User: My target is a DUF1652 domain-containing protein from Pseudomonas: MPTRFEAARTLIESSFTPFDCKCTLERDSFSVRIYDATDDMTHLVVTGIPLFKLDTPSGAQQVVDEIRAELAMTRLSSAGALSSF
My starting minibinder is: MKRNILLIRNYFSGLPEEAREKFREIGEEYGIDIDEIRISFFYDRKEKKLLVIFYEGNDNPIFIERLSVDFDIEKVDEVLLKRVERFKEYLKRR

Structure prediction before any mutation:
Amino acid sequence: MPTRFEAARTLIESSFTPFDCKCTLERDSFSVRIYDATDDMTHLVVTGIPLFKLDTPSGAQQVVDEIRAELAMTRLSSAGALSSF
Amino acid sequence: MKRNILLIRNYFSGLPEEAREKFREIGEEYGIDIDEIRISFFYDRKEKKLLVIFYEGNDNPIFIERLSVDFDIEKVDEVLLKRVERFKEYLKRR
């Protein structure tokens, strides 16, 4: 029987293809690392995501949606936001 | 995919204990909801420019700093602690 984290990990880690994604469990939080396995280049790390965010039925998908929005920011940031500060 | 950009996003519980202690003090003094603190580091590896943004919530930036530094994942805690002190100084002047 998977725990709620184990079920969420399965969803999260499969949601970012073609990037690789690794979730790491801490005490009461977890982290998500999104990277290109061919050169081991990290594109995004999110740390300290509270485990209680997974307590709702849609919690894992909401985490995925938030991370997808952040990934979109990195594409826009390289094009403009960093140079425009 | 842009290979030059590294994004690091920290929820409050992902911060080192020293930074969490400082944020608790700041939250009590200045009325900031520390449970809603998010910190984003946007690093351009090619230009060696770092953008640090403190958010209260997902879309409410409350502090922004720009640095010309060498940076990577292993330097997050060091840089963060200095930015938290700058944030406190900023709030004092505001």
């Amino acid at each position: 029987m998977p725990t709620r984290f184990e079920a969420a990990r399965t969803l999260i880690e499969s949601s970012f293809t073609p990037f690789d994604c690794k979730c790491t469990l801490e005490r009461d939080s977890f982290s998500v690392r999104i990277y290109d396995a061919t050169d081991d280049m990290t594109h995004l790390v999110v740390t300290g995501i509270p485990l209680f965010k997974l307590d709702t039925p849609s919690g894992a998908q909401q985490v995925v949606d938030e991370i997808r929005a952040e990934l979109a920011m990195t594409r826009l940031s390289s094009a403009g936001a960093l140079s425009s500060f | 995919m842009k290979r030059n950009i590294l994004l690091i996003r920290n929820y409050f519980s992902g911060l080192p204990e020293e930074a969490r202690e400082k944020f608790r003090e700041i939250g009590e003094e200045y009325g900031i909801d520390i449970d809603e603190i998010r910190i984003s580091f946007f690093y351009d590896r090619k230009e060696k420019k770092l953008l640090v943004i403190f958010y209260e919530g997902n879309d409410n930036p409350i502090f922004i700093e720009r640095l010309s530094v060498d940076f990577d994942i292993e330097k997050v805690d060091e840089v963060l602690l200095k930015r938290v002190e700058r944030f406190k100084e900023y709030l004092k002047r505001r």
How does it sit?

Reply: Its first strand pairs with a target strand: binder Leu7, Arg9 and Tyr11 form backbone hydrogen bonds with target His43, Val45 and Thr47. Binder Phe42 and Leu51 rest against the target's helical end. Every structure and binding outcome here is computed rather than measured.

User: Take the binder mutant R3Q/R66E. Arg3 grazes target Met41 and His43, and Arg66 packs against target Phe85. Is binding lost?

Reply: No, it's predicted to be preserved, and the starting design stays. Gln3 hydrogen-bonds to target Thr74, while Glu66 makes no steady contact. Gain and loss may cancel.

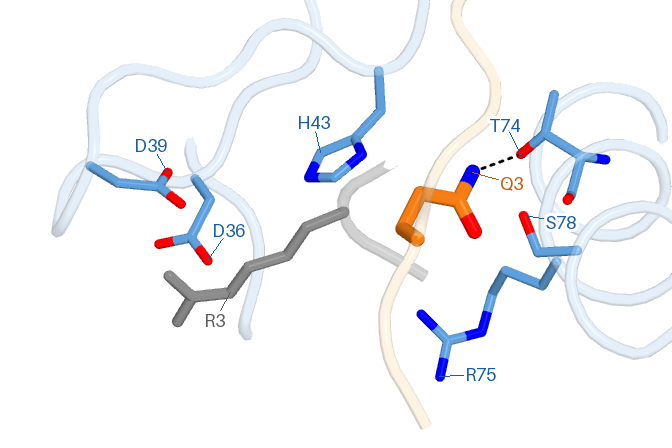
R3Q near target His43, Thr74 and Arg75, with the old side chain gray, the new one orange and target residues blue. In every panel, a dashed line is a polar contact in that particular model; the text goes by what most predictions agree on, which may be fewer bonds.

User: Choose beneficial, detrimental or neutral for R3E/L6E. Besides Arg3, this replaces Leu6, which rests on target Thr42.

Reply: Strongly detrimental in the prediction, with no reliable pose. Negative charge near target Asp36 and Asp39 could be repelled, or Leu6's packing missed.

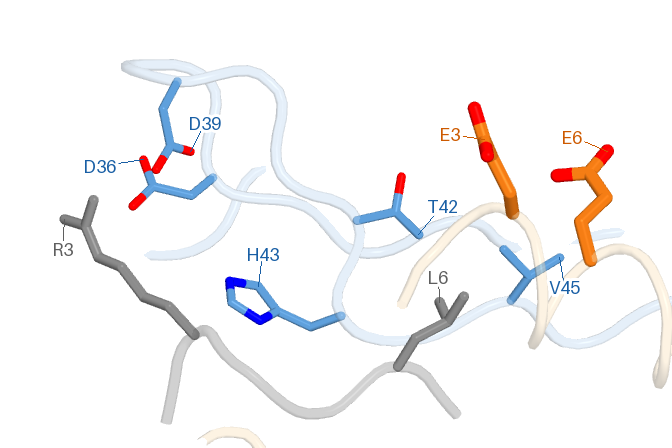
R3E/L6E laid onto the earlier pose, near target Asp36, Asp39 and Thr42.

User: I need to at least match the starting design. Does L7M/R66Q clear that bar? Leu7 packs against target Leu44 and Glu70, and Arg66 against Phe85.

Reply: Yes, it's predicted to match, without replacing it. Met7 keeps the strand pairing and packing and adds target Thr74, while Gln66 loses Phe85. Another flexible hydrophobic residue seems tolerable at 7.

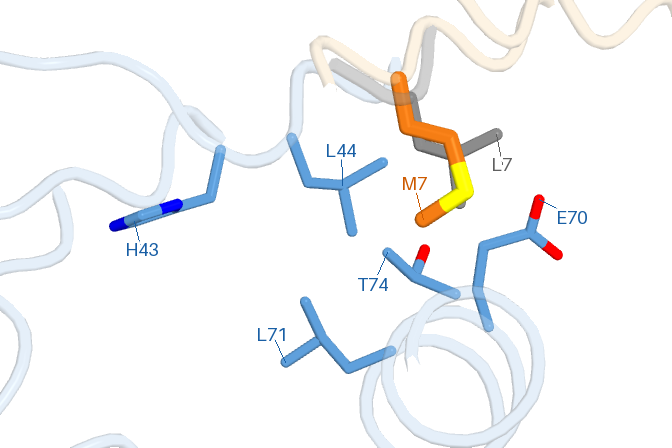
L7M beside target Leu44, Glu70 and Thr74.

User: Does K2N/R66K hold on as well? Lys2 brushes target Ser78, and Arg66 lies on Phe85.

Reply: Yes, even better by prediction, making it the best design so far. Asn2 grazes target His43, Thr74 and Ser78; Lys66 has no steady contact. Binder Met1 and Arg3 gain packing on target Leu71 and Met41, so the N-terminus may settle better.

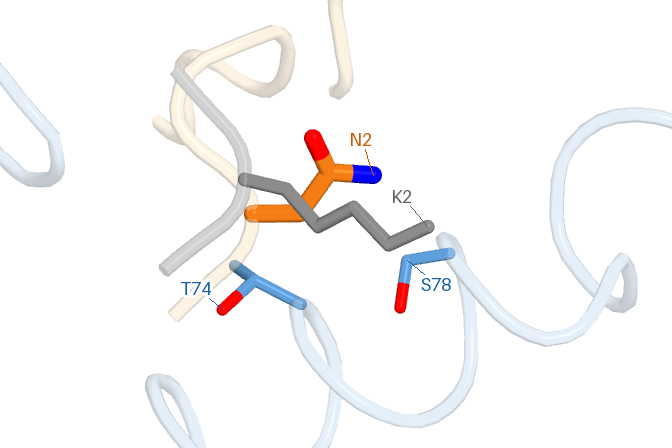
K2N near target Thr74 and Ser78.

User: Is binding lost on adding M1S/I64G? Met1 packs against target Phe19, His43 and Leu71, while Ile64 has no steady partner.

Reply: No, predicted binding improves, and both changes carry forward. Ser1 gives up those contacts, and Gly64 just brushes target Phe85. Binder Arg9 and Phe42 gain packing on target Glu70 and Ser78, so removing bulk may help the binder seat itself.

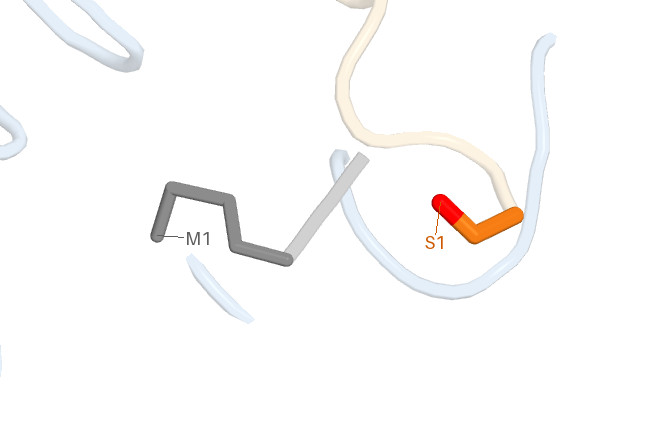
M1S with the old binder laid onto the new pose, and no target residue close enough to draw.

User: Which label fits I8M/R9M? Ile8 grazes target Val45; Arg9 pairs with the target strand and forms a salt bridge with Glu70.

Reply: Detrimental, with a large predicted loss. Met8 grazes target Leu44 and Val45. Met9 keeps the backbone bonds but cannot form the salt bridge, a plausible cost even though binder Arg38 now pairs with target Glu70.

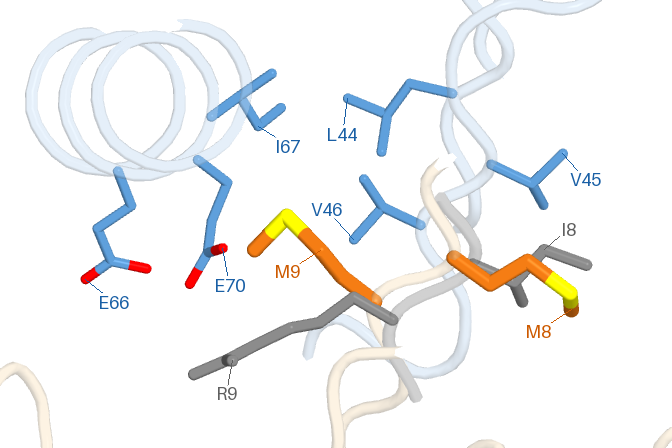
I8M/R9M near target Val45, Val46 and Glu70.

User: Does L6F/I8Q match the best design so far? Leu6 sits on target Thr42, and Ile8 brushes Val45.

Reply: No, it's predicted to fall far short. Both new residues pack on target Val45, so the contacts don't explain it. Ile8 may help hold the binder's strand in shape.

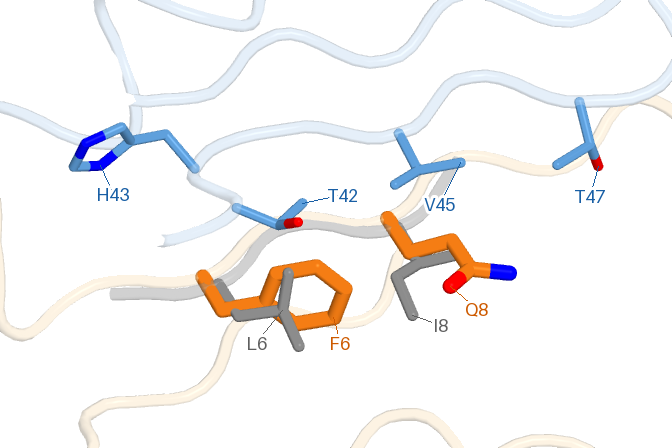
L6F/I8Q beside target Thr42 and Val45.

User: Does R45K/G64I hold on as well? Arg45 packs on target Met41 and hydrogen-bonds to Thr42's backbone; Gly64 grazes Phe85.

Reply: No, its modelled hold is weaker. Lys45 keeps the charge but loses the hydrogen bond, perhaps for want of arginine's reach. Restored Ile64 makes no steady contact, and binder Leu51 loses target Leu82.

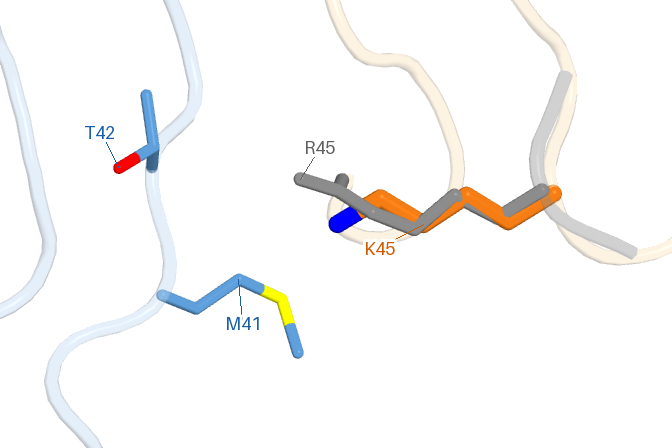
R45K near target Met41 and Thr42.

User: Is binding lost with L6I/N58A? Leu6 packs on target Thr42, and Asn58 brushes target Glu66.

Reply: Yes, predicted binding declines sharply. Ala58 still brushes Glu66, but Ile6 only grazes Thr42 and His43. Binder Arg45 and Ile73 also lose their hold on target Thr42, suggesting this patch prefers leucine's shape.

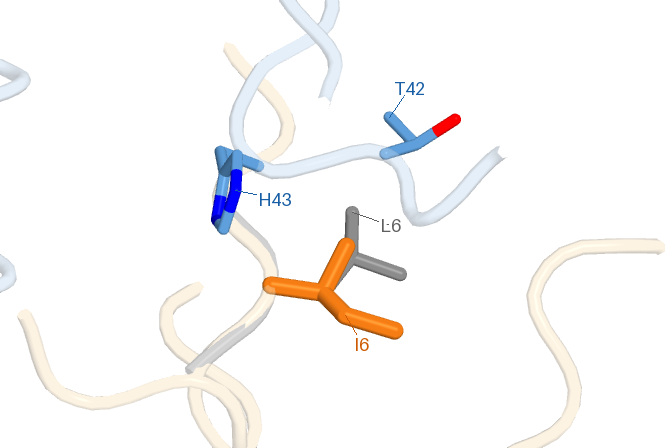
L6I beside target Thr42 and His43.

User: How would you label G14A/G64L? Gly14 lightly touches target Thr47 and Gly48, and Gly64 does the same with Phe85.

Reply: Highly detrimental, as computed. Ala14 packs on Thr47, while Leu64 finds no steady partner. Binder Leu51 again loses target Leu82, hinting that bulk at 64 disturbs this region. Alanine could also strain the loop at 14.

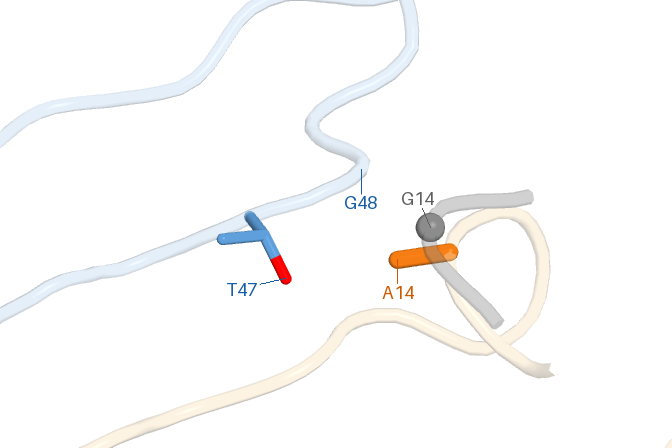
G14A next to target Thr47 and Gly48.

User: Does N2D/R45L clear the bar? Asn2 now grazes target Thr74, Arg75 and Leu76, and Arg45 holds Met41 and Thr42.

Reply: No, the prediction puts it far below. Asp2 loses contact, and Leu45 only skims Met41. Leucine's side chain cannot donate a hydrogen bond, which may account for part of the drop.

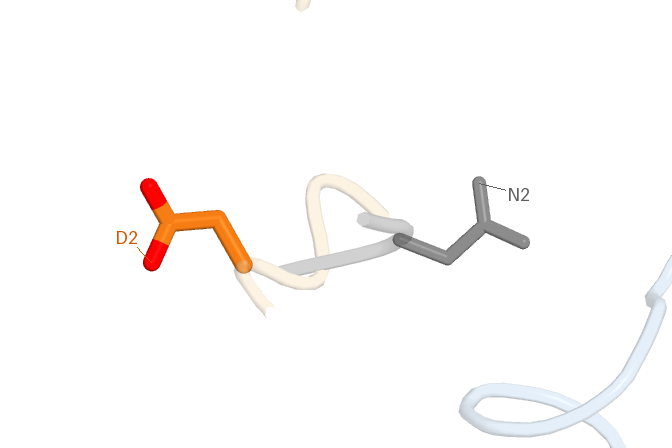
N2D with the old binder laid onto the new pose, and no target residue near enough to draw.

User: Does F42L/R45Q keep its grip? Phe42 packs against target Met73, Ser78 and Ala81, and Arg45 against Met41.

Reply: No, it's expected to hold on far less well. Leu42 only grazes the target, Gln45 loses contact, and binder Arg3 loses its salt bridges to target Asp36 and Asp39. Shorter side chains probably loosen both patches.

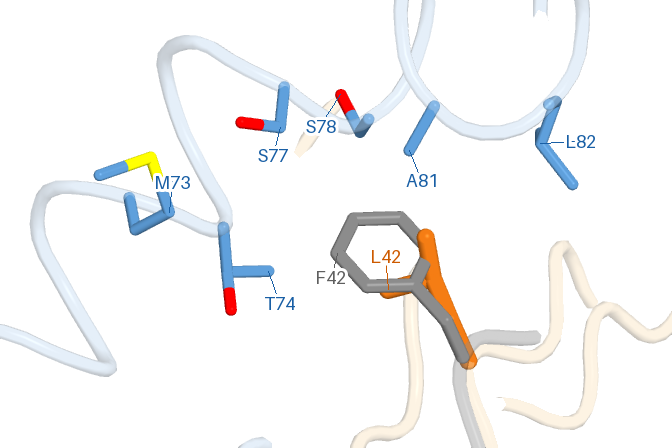
F42L among target Met73, Ser78, Ala81 and Leu82.

User: Is binding lost with I8L/Y11D? Ile8 brushes target Val45, and Tyr11 covers Val46, Gly48, Ile49 and Pro50.

Reply: Yes, predicted binding falls steeply, and no dependable pose emerges. A small, charged aspartate likely suits that nonpolar patch poorly, though Leu8 may contribute.

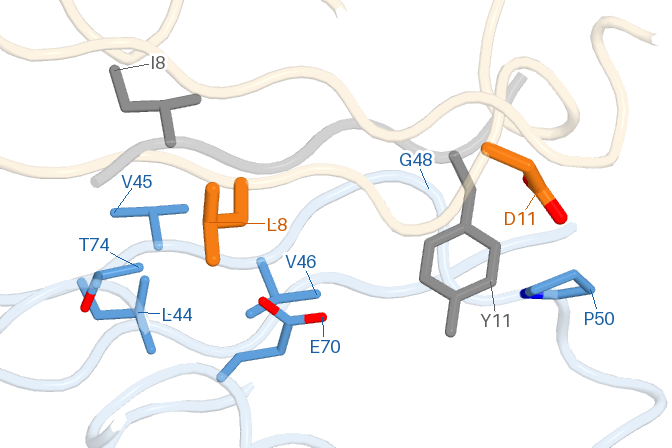
I8L/Y11D with target Val45, Val46, Gly48 and Pro50.

User: Pick a label for R45P/L51F. Arg45 holds target Met41 and Thr42, and Leu51 packs on Leu82.

Reply: Detrimental, by a wide predicted margin. Phe51 still packs on Leu82, but Pro45 loses contact and binder Arg3's salt bridges vanish. Losing Arg45 again seems the likelier cause.

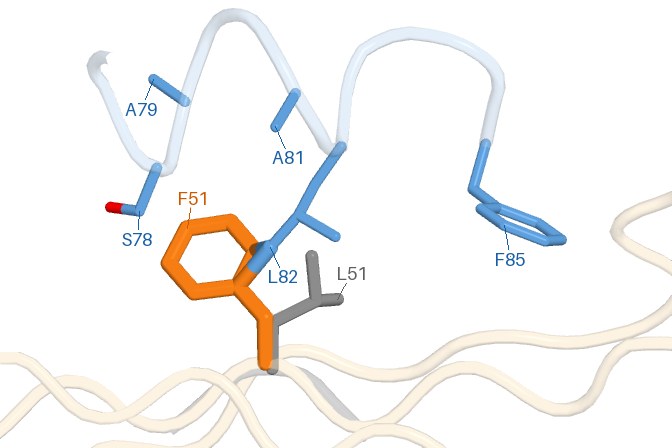
L51F near target Leu82 and Phe85.

User: Does N10M/Y55M meet the bar? Asn10 hydrogen-bonds to target Thr47, while Tyr55 has no steady target contact.

Reply: Yes, it's predicted to surpass it and becomes the best design so far. Met10 merely grazes Thr47, and Met55 has no steady partner. The contacts don't explain the gain; methionine may suit the binder's own sheet better.

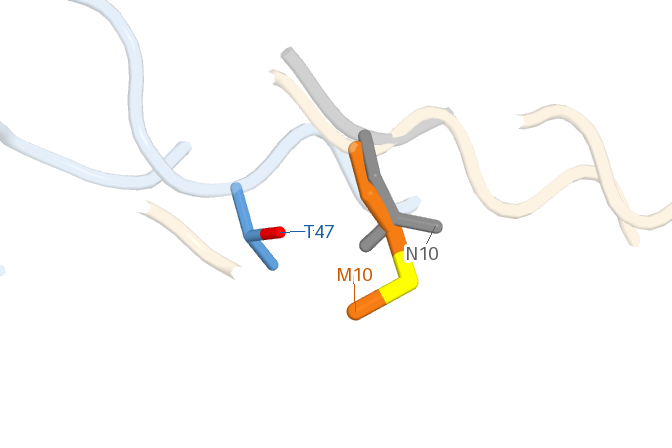
N10M beside target Thr47.

User: Does I5S/Y11F hold on as well as that? Ile5 packs on target Thr74, and Tyr11 spans Val46 and Gly48 through Pro50.

Reply: No, far less well in the model. Ser5 leaves Thr74 and only brushes target Thr42 and His43. Phe11 keeps the backbone bond but loses Pro50. Either the lost bulk at 5 or the missing hydroxyl at 11 could matter.

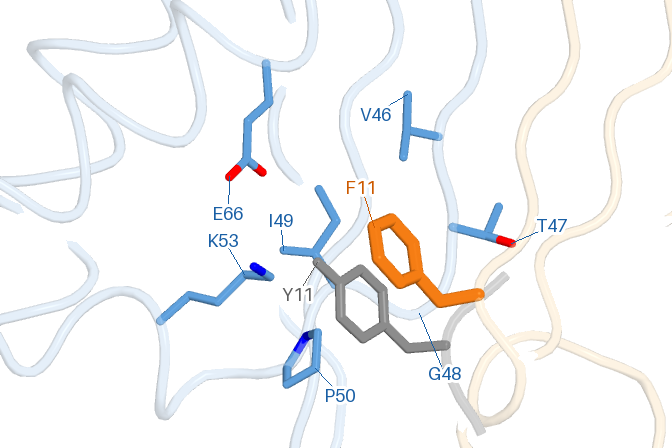
Y11F with target Val46, Gly48, Ile49 and Pro50.

User: Is binding lost with Y11K/L50Q? Tyr11 covers that same target patch, and Leu50 has no steady target contact.

Reply: Yes, the predicted decline is large. Lys11 forms a salt bridge with target Glu66, but sits near positive Lys53 and loses Val46 and Pro50. The charge pair probably cannot replace the ring's packing. Gln50 stays out of contact but might unsettle the fold.

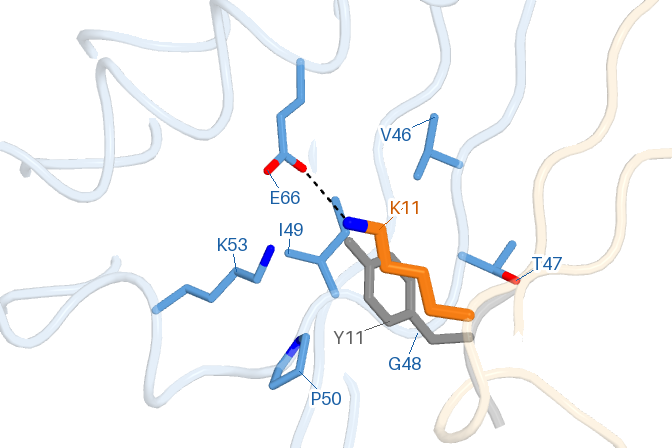
Y11K near target Val46, Pro50, Lys53 and Glu66.

User: Which label for S1Y/L51V? Ser1 has no steady partner, and Leu51 packs on target Leu82 and Phe85.

Reply: Detrimental, according to the prediction. Tyr1 packs on target Phe19 and His43, but Val51 loses Phe85 and only grazes Leu82. Valine may be too short.

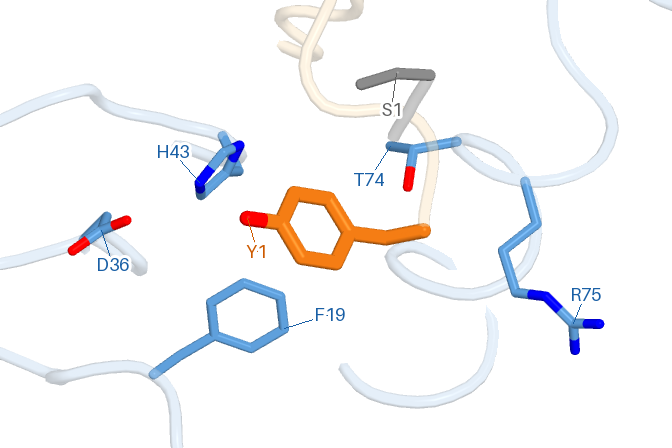
S1Y near target Phe19 and His43, with the old binder laid onto the new pose.

User: Which design is best overall, and what does this target want?

Reply: The best carries M1S/K2N/N10M/Y55M/I64G/R66K, with a confident modelled interface and far better predicted binding than the start: SNRNILLIRMYFSGLPEEAREKFREIGEEYGIDIDEIRISFFYDRKEKKLLVIFMEGNDNPIFGEKLSVDFDIEKVDEVLLKRVERFKEYLKRR

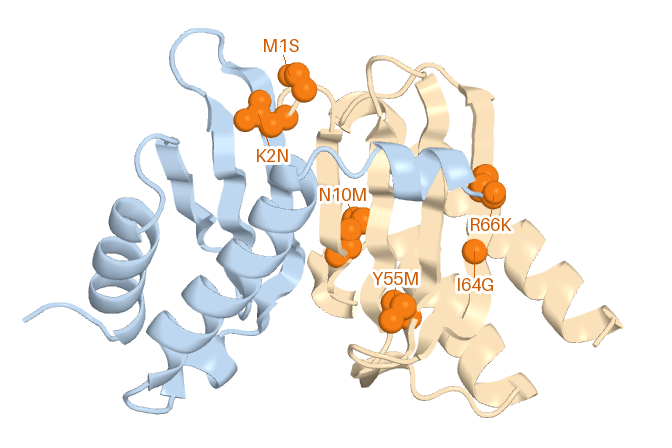
The final complex, target pale blue and binder pale orange, with side chains that differ from the start as orange spheres.

The predictions favor a strand that pairs with target His43, Val45 and Thr47 through binder positions 7, 9 and 11. Its side chains should include leucine at 6 on target Thr42, leucine or methionine at 7 on Leu44, arginine at 9 for Glu70, and tyrosine at 11 over Val46 and Pro50, with isoleucine kept at 5 and 8.

Around that strand, they favor binder Arg45 for target Met41 and Thr42, Phe42 against Met73, and Leu51 against Leu82 and Phe85. Binder Arg3 complements target Asp36 and Asp39, though a glutamine mutant holds its own.

They disfavor charge at 11, acidic residues near the binder's N-terminus, bulk at 64, and shorter side chains at 42, 45 and 51. Since every mutant pairs two changes, each single-position preference remains an inference.